Researcher: What stands out on this target is a tryptophan on a helix, with greasy residues on either side of it. The protein is an addiction module antidote protein of the HigA family from Enterobacteriaceae, or perhaps one domain of it. Proteins of this kind are antitoxins, which neutralize a partner toxin.
The target's sequence is: MKVNELAELLHIHRNSVSTLINNNRKLTTEMAFRLAKVFDTTVDFWLNLQAAVDLWEVENNMRTQEELGRIETVAEYLARREERAKKVA
The starting binder, a 63-residue minibinder, is: NEEKKKEKPSSEGVDFVISKIKEALKSGRSIPEILEEIRTELKPYFSPEALEFFLEILKIILQ

In silico complex, binder last:
Amino acid sequence: MKVNELAELLHIHRNSVSTLINNNRKLTTEMAFRLAKVFDTTVDFWLNLQAAVDLWEVENNMRTQEELGRIETVAEYLARREERAKKVA
Amino acid sequence: NEEKKKEKPSSEGVDFVISKIKEALKSGRSIPEILEEIRTELKPYFSPEALEFFLEILKIILQ
């Protein structure tokens, strides 16, 4: 498909199509509305698609998963903070 | 006799596409293979040209 045809169909500037094609931007909510109109789908379809990709990227980033493994829950943090207060008192 | 589906993409069609994409991402299947399966499933809902536009957008989103 030509960039110009996509831009005309979506009623957007061709620079915005080039940005999407070159993966400089994730699918925005506004773009999801335009795609839903063009293809006569729900907006939720496009948003769920982007969410599935985003979730996969985080779930498969090993550095991020290691960092997440070090994050405490609020309950864990509060318990640790209480223990510190007892030592000082 | 072939029987064409008369409806636009329904929640069933949308669920199929999302399910296929999630499945493929987990298993590491190639994007071209996934897109071909989606093409086959969505043929009754789109003209050939509209289907090509749809698949191009999916390809861009998926890389």
């Amino acid at each position: 498909m030509k960039v110009n045809e996509l831009a005309e169909l979506l009623h957007i500037h061709r620079n915005s199509v080039s940005t999407l094609i070159n993966n400089n931007r994730k699918l925005t909510t506004e773009m999801a509305f335009r795609l839903a109109k063009v293809f006569d789908t729900t907006v939720d379809f496009w948003l769920n698609l982007q969410a599935a990709v985003d979730l996969w990227e985080v779930e498969n980033n090993m550095r991020t998963q290691e960092e997440l493994g070090r994050i405490e829950t609020v309950a864990e943090y509060l318990a640790r903070r209480e223990e510190r207060a007892k030592k000082v008192a | 006799n072939e029987e064409k589906k008369k409806e636009k993409p329904s929640s069933e069609g949308v669920d199929f596409v999302i399910s296929k994409i999630k499945e493929a991402l987990k298993s590491g299947r190639s994007i071209p293979e996934i897109l071909e399966e989606i093409r086959t499933e969505l043929k009754p809902y789109f003209s050939p040209e509209a289907l090509e536009f749809f698949l191009e957008i999916l390809k861009i989103i998926l890389q």
How does that binder meet the tryptophan?

Modeller: The tryptophan is the target's W46. In the modelled complex, the binder's third helix covers it with F54, I57 and I61, while F53 and F54 reach the target's F39. The binder's first helix runs along the target's F45, L49 and V53, using V14, V17, I18, I21 and L25. At the edge, the binder's K8 forms a salt bridge with the target's D40. Structures and outcomes here are all computed, and no experiment backs them. Each trial is judged against the parent, meaning the best design so far.

Researcher: Trial 1 makes the substitution L58→D on the binder's third helix. What does an acid do there?

Modeller: It is strongly disfavored by the calculation, so the parent stays as it was. L58 rests against the target's F45. With D58 the model no longer settles on a dependable placement for the binder. A likely reason is that a charged side chain is a poor partner for an aromatic ring in a greasy setting.

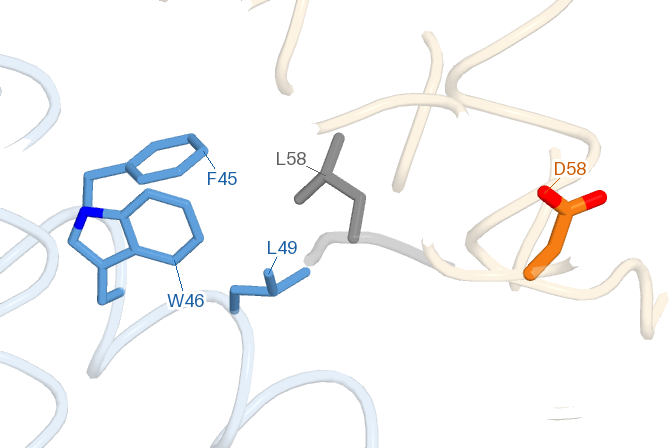
Close-up of L58→D, with the variant laid onto the earlier design's pose: old side chain gray, new one orange, and the target's F45, W46 and L49 blue. Each close-up shows one of several predicted models, with close polar atoms joined by dashes; the text counts only contacts that most of the models share.

Researcher: Trial 2 stays on the third helix with E56→F, trading a charge for an aromatic ring. Does the target have a place for it?

Modeller: It seems so: this one is predicted to bind better, and F56 is carried forward into the parent. E56 touches only the target's M1, whereas F56 lies against the target's L6 and I21. The inference is that a large hydrophobic side chain suits those two aliphatic residues better than an acid does. One less welcome change is that the binder's E49 now sits near the target's E5, which has the same charge.

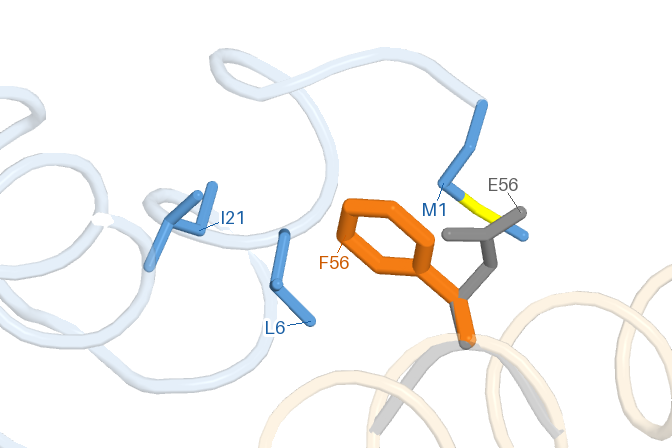
Close-up of E56→F with the target's M1, L6 and I21.

Researcher: Trial 3 turns to the end of the first helix, with L25→V. Both are hydrophobic, and valine is slightly smaller. Does that matter?

Modeller: It is expected to hurt, and L25 stays. In the parent, L25 lies against the target's W56, and its backbone hydrogen-bonds to that same residue. V25 keeps the contact but not the hydrogen bond. The whole pose also shifts: the binder's V17 and I18 leave the target's F45, and I21 leaves L49. Valine's shorter side chain may hold this end less well, though the shift makes it hard to pin the loss on one contact.

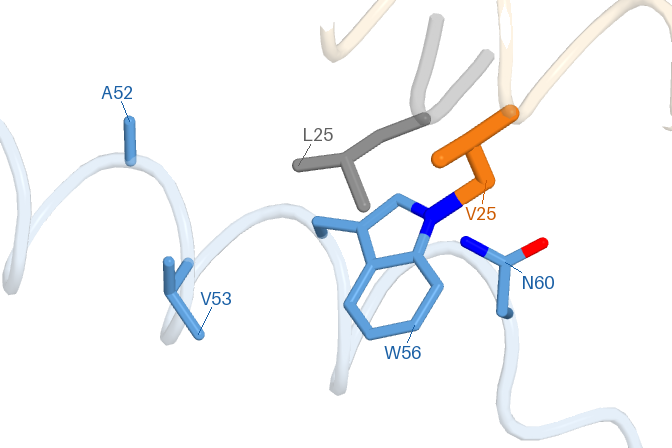
Close-up of L25→V with the target's A52, V53, W56 and N60.

Researcher: Trial 4 makes three substitutions together: N1→V at the binder's loose start, and F53→L and F54→L on the third helix. Can leucines stand in for the two phenylalanines?

Modeller: Predicted affinity decreases for the set, so none of the three is kept. Residue 1 has no steady contact with the target either way. L53 still reaches the target's L6 and F39 but loses E5 and L9, while L54 keeps F39 and W46 but loses F45. Losing aromatic rings beside an aromatic patch may be the cost, but the trial cannot say which substitution is responsible.

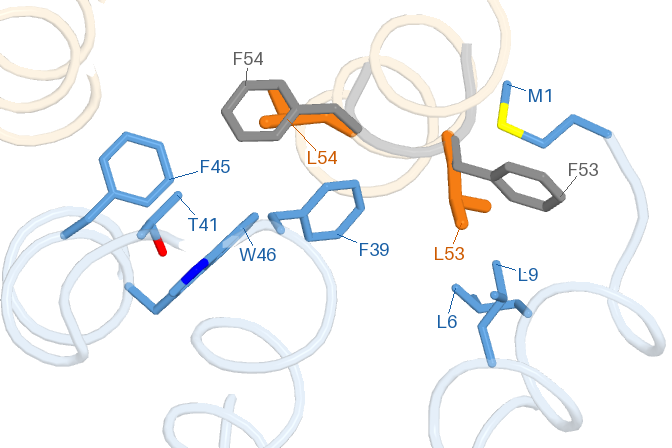
Close-up of F53→L and F54→L with the target's M1, L6, L9, F39, T41, F45 and W46.

Researcher: Trial 5 tests the binder's first residue alone, with N1→S. Does the calculation notice?

Modeller: Hardly; the prediction is level with the parent, which stays unchanged. Neither N1 nor S1 has a steady contact with the target, so there is little for this swap between small polar residues to alter.

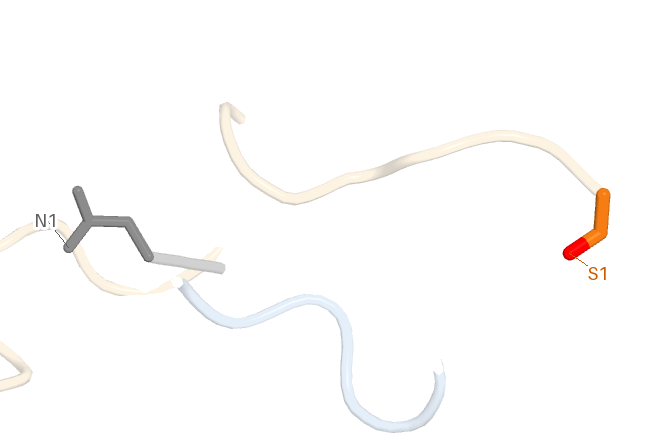
Close-up of N1→S, with the old binder laid onto the new pose; no target residue is close enough to be drawn.

Researcher: Trial 6 removes a positive charge from the same leading stretch, with K5→T. Is that charge doing anything for binding?

Modeller: Not that the prediction shows. The outcome is about even, and K5 remains in the parent. Neither side chain settles against the target. The binder's V14 picks up a contact with the target's T41, but with no predicted gain to match.

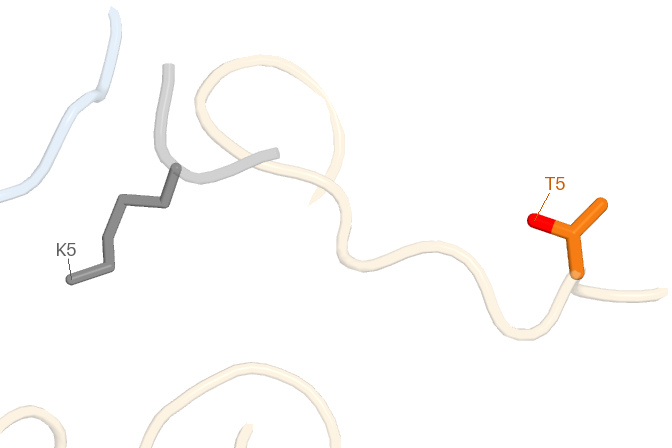
Close-up of K5→T, with the old binder laid onto the new pose; no target residue is close enough to be drawn.

Researcher: Trial 7 goes to the far end of the third helix with L62→E. L62 is only lightly in contact with the target's R25, L49 and V53. Is there room for an acid?

Modeller: The calculation says no, with a large predicted loss, and L62 stays. Once E62 is in place, the predicted complex has no trustworthy arrangement. Putting a charge where a greasy side chain sits near L49 and V53 is a plausible cause, though such light contacts don't fully explain so large a drop.

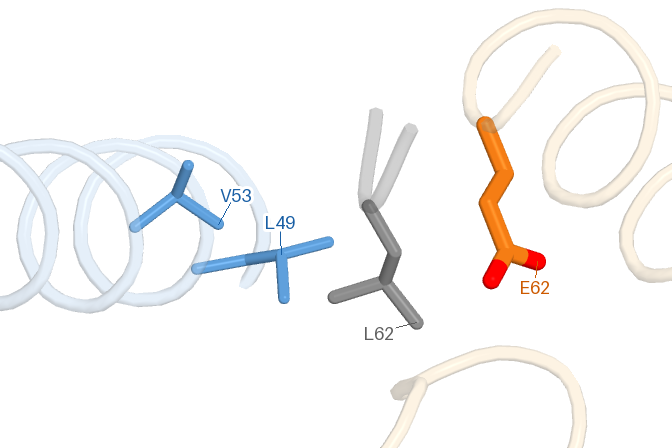
Close-up of L62→E, with the variant laid onto the earlier design's pose and the target's L49 and V53 shown.

Researcher: Trial 8 is E49→I on the third helix. It takes the binder's acid away from the target's E5. Does easing that repulsion pay?

Modeller: Not in this form: I49 is predicted to bind worse, and E49 is retained. The like charges are no longer close, but I49 finds no steady contact of its own, and the binder's I18 loses the target's F45. The contacts don't show why the loss of I18's contact should follow from a change at 49, so the cause stays open.

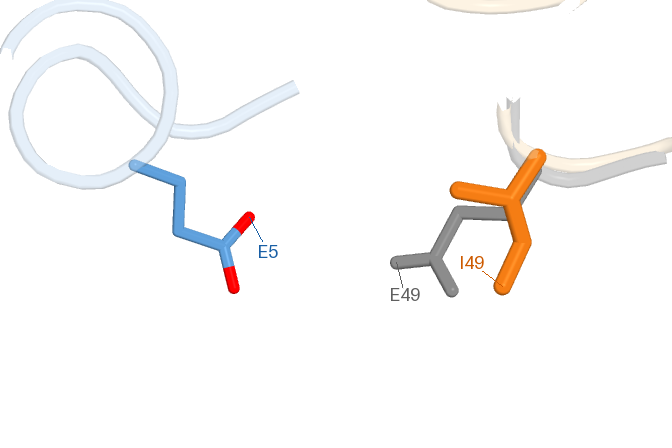
Close-up of E49→I with the target's E5.

Researcher: Trial 9 returns to the end of that helix with L62→H, a polar ring in place of the acid tried before. Does it fare differently?

Modeller: No, the predicted loss is again large, and L62 is kept. Here too the model cannot place the binder with any assurance. Histidine and glutamate differ in charge and shape but are both polar, so the shared inference is that this position wants a hydrophobic side chain.

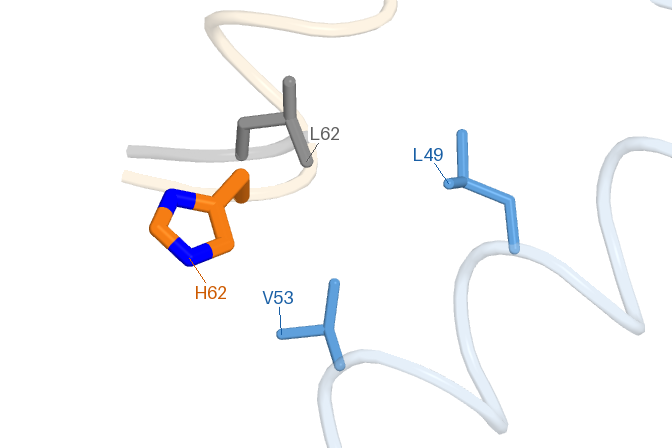
Close-up of L62→H with the target's L49 and V53.

Researcher: Trial 10 is V14→Q, near the start of the first helix. It gives up a hydrophobic side chain beside the target's F45. What does a polar one find there?

Modeller: It finds the neighboring threonines, and the calculation favors it, so Q14 joins F56 in the parent. Q14 keeps the contact with F45 and adds one with the target's T41. Its side chain also hydrogen-bonds to T42, both to that residue's backbone and to its side chain. A polar side chain probably suits this threonine edge better than valine does. Elsewhere, the binder's L58 moves from F45 to W46, and L25 regains V53.

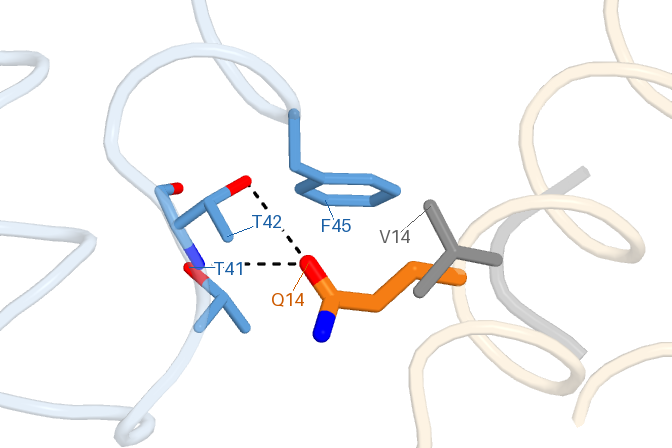
Close-up of V14→Q with the target's T41, T42 and F45.

Researcher: Trial 11 combines K6→S and K8→S in the leading loop with I18→V on the first helix. Two positive charges go, and one hydrophobic side chain gets smaller. What is the net effect?

Modeller: The net effect is no real change in predicted binding, and none of the three is adopted. Residue 6 has no steady contact before or after. S8 still rests against the target's D40, though it cannot offer lysine's charge. V18 keeps F45 and L49 but gives up N48, and the binder's F46 loses the target's F39. With three substitutions together, small gains and losses could be canceling out.

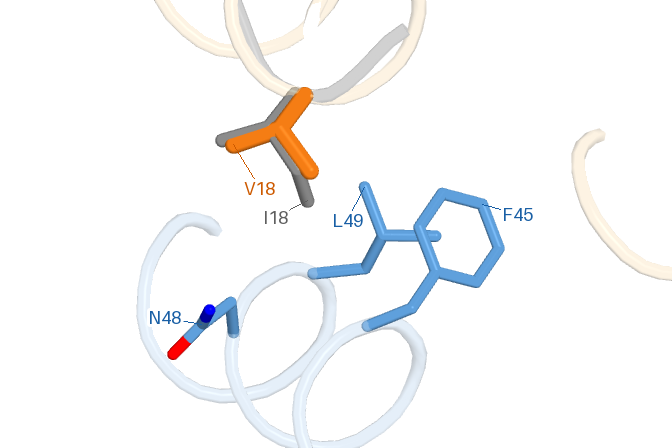
Close-up of I18→V with the target's F45, N48 and L49.

Researcher: Trial 12 tests F53→L by itself. It was one of three substitutions in trial 4. How does it do alone?

Modeller: Alone, it leaves the prediction about where it was, and F53 stays in the parent. F53 touches the target's M1, E5, L9 and F39; L53 keeps F39 and trades the others for K2 and L6. Either large hydrophobic side chain seems to serve. That shifts suspicion for the loss in trial 4 toward F54→L, without proving it, since the parent has changed since then.

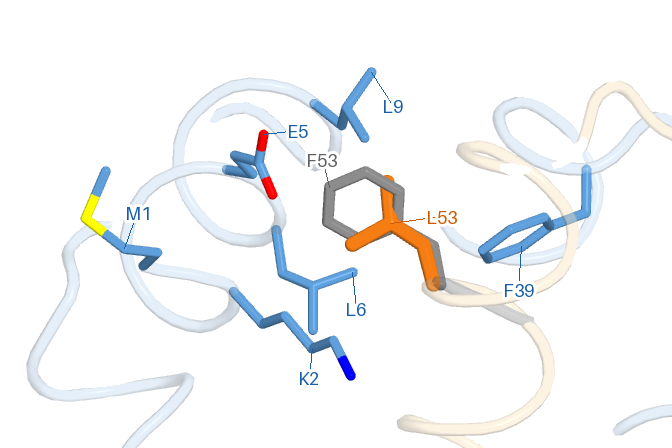
Close-up of F53→L with the target's M1, K2, E5, L6, L9 and F39.

Researcher: Trial 13 revisits the threonine edge with Q14→H. Histidine can hydrogen-bond too, so is it a fair substitute for glutamine?

Modeller: It is predicted to bind worse, so Q14 remains. H14 still lies against the target's T41, T42 and F45, but both hydrogen bonds to T42 are gone. The binder's I61 also loses the target's L27. Histidine's bulkier, ring-shaped side chain may simply fit less well here.

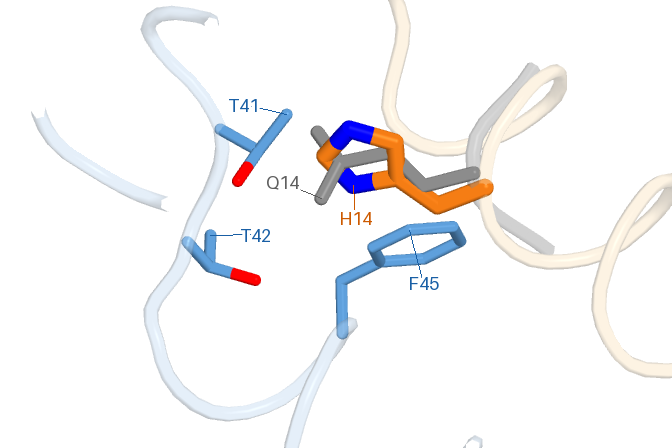
Close-up of Q14→H with the target's T41, T42 and F45.

Researcher: Trial 14 changes three places on the third helix: E49→K, I57→A and L58→V. One reverses a charge near the target's E5, and two shrink side chains near W46. Where does that leave the design?

Modeller: It leaves it with a predicted gain, and all three substitutions enter the parent. K49 has no steady contact, but the like charge beside E5 is gone. A57 keeps the target's F39 and W46 while giving up L6 and L35. V58 holds W46 and adds L49, and the binder's I61 gains Q50. Smaller side chains may let the helix sit well against W46, but the trial doesn't separate the three. Relieving the charge clash is not a sufficient explanation, because E49→I did that too and was disfavored.

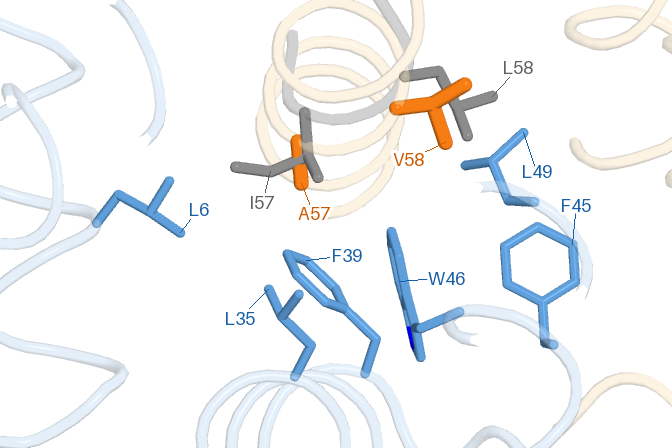
Close-up of I57→A and L58→V with the target's L6, L35, F39, F45, W46 and L49.

Researcher: Trial 15 is another triple: L25→A on the first helix, with F54→R and V58→H on the third. What happens when all three contacts change at once?

Modeller: Predicted affinity decreases sharply, and the parent keeps L25, F54 and V58. In the parent, L25 meets the target's W56, F54 spans F39, F45 and W46, and V58 touches W46 and L49. With the substitutions, no reliable binding pose comes out. Trimming one hydrophobic side chain and making two others polar probably weakens the greasy core, but the blame can't be divided among them.

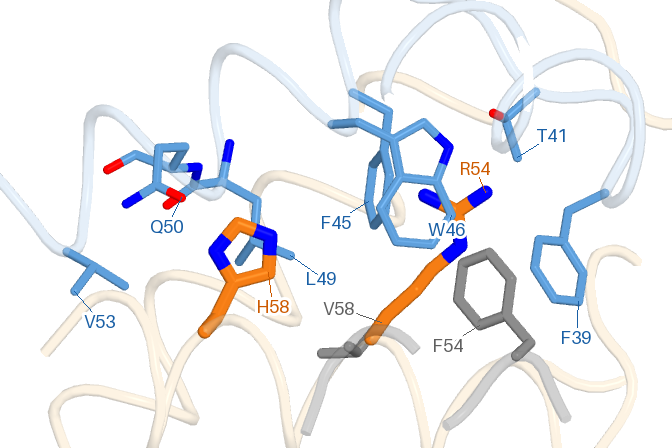
Close-up of F54→R and V58→H, with the variant laid onto the earlier design's pose and the target's F39, T41, F45, W46, L49, Q50 and V53 shown.

Researcher: Trial 16 is Q14→N, the same chemical group on a shorter side chain. Can it still do glutamine's job?

Modeller: By the prediction it does about as well, though not by the same contacts; Q14 stays. N14 touches the target's F45 but loses T41 and both hydrogen bonds to T42. So those hydrogen bonds can't be called essential, and their loss alone doesn't account for histidine's poorer result.

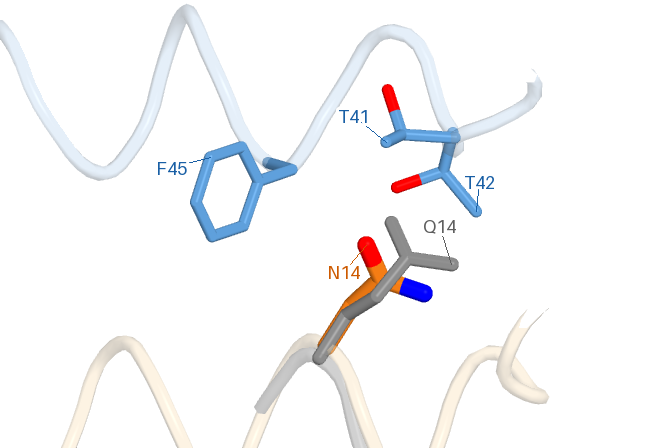
Close-up of Q14→N with the target's T41, T42 and F45.

Researcher: Trial 17 is S11→T, at the beginning of the first helix, where S11 just grazes the target's T42. Does an extra methyl group help?

Modeller: Neither help nor harm is predicted, and S11 is kept. T11 has the same slight contact with T42. Both side chains are small and carry a hydroxyl, so a similar result is unsurprising.

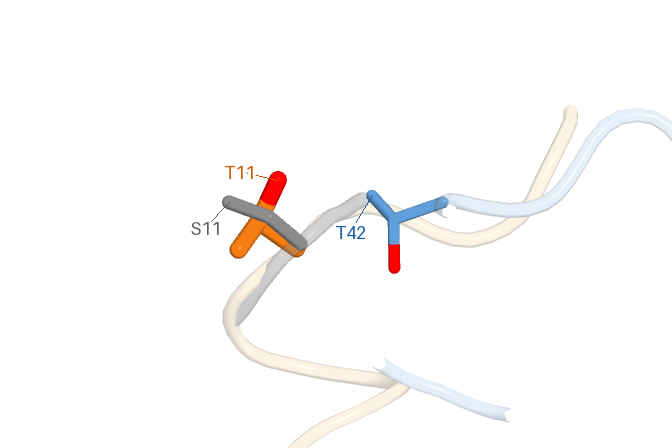
Close-up of S11→T with the target's T42.

Researcher: Which design stands as the best overall, and what does it carry?

Modeller: It is the parent that came out of trial 14, with V14→Q, E49→K, E56→F, I57→A and L58→V relative to the start. It is predicted to bind far better than the starting design, with a confidently modelled interface.
The final binder is: NEEKKKEKPSSEGQDFVISKIKEALKSGRSIPEILEEIRTELKPYFSPKALEFFLFAVKIILQ

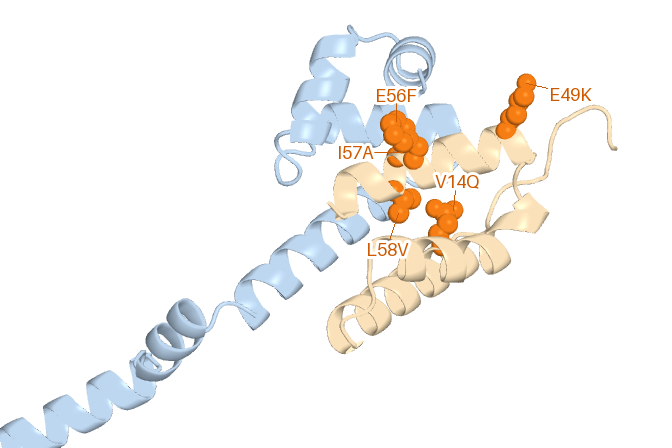
The whole final complex, with the target in pale blue, the binder in pale orange, and side chains that differ from the start as orange spheres.

Researcher: What, then, does this target want from a binder?

Modeller: The predictions favor a hydrophobic third helix over the target's F39, F45, W46 and L49. F54 looks best left aromatic, though its replacements were only tried in company. Position 53 accepts phenylalanine or leucine. Position 56 favors phenylalanine over glutamate, against L6 and neighboring residues. Position 58 takes leucine or valine, but aspartate is strongly disfavored. Alanine at 57 is acceptable in the winning combination, its own share unknown. Position 62 should stay leucine, since both polar replacements are predicted to be very costly.

On the first helix, L25 is preferred over valine beside W56, and V17, I18 and I21 supply further greasy contacts. Position 14, by the threonines, favors glutamine over valine or histidine, with asparagine about equal.

Researcher: And the charges?

Modeller: The predictions favor keeping them out of the greasy center. At 49, lysine came in with a winning set, while isoleucine alone was disfavored, so lysine is a reasonable but unproven choice near E5. K8 pairs with D40, yet serine there, tested alongside two other substitutions, made no clear difference. Positions 1, 5 and 11 tolerated the single changes tried, so they offer little leverage on predicted binding.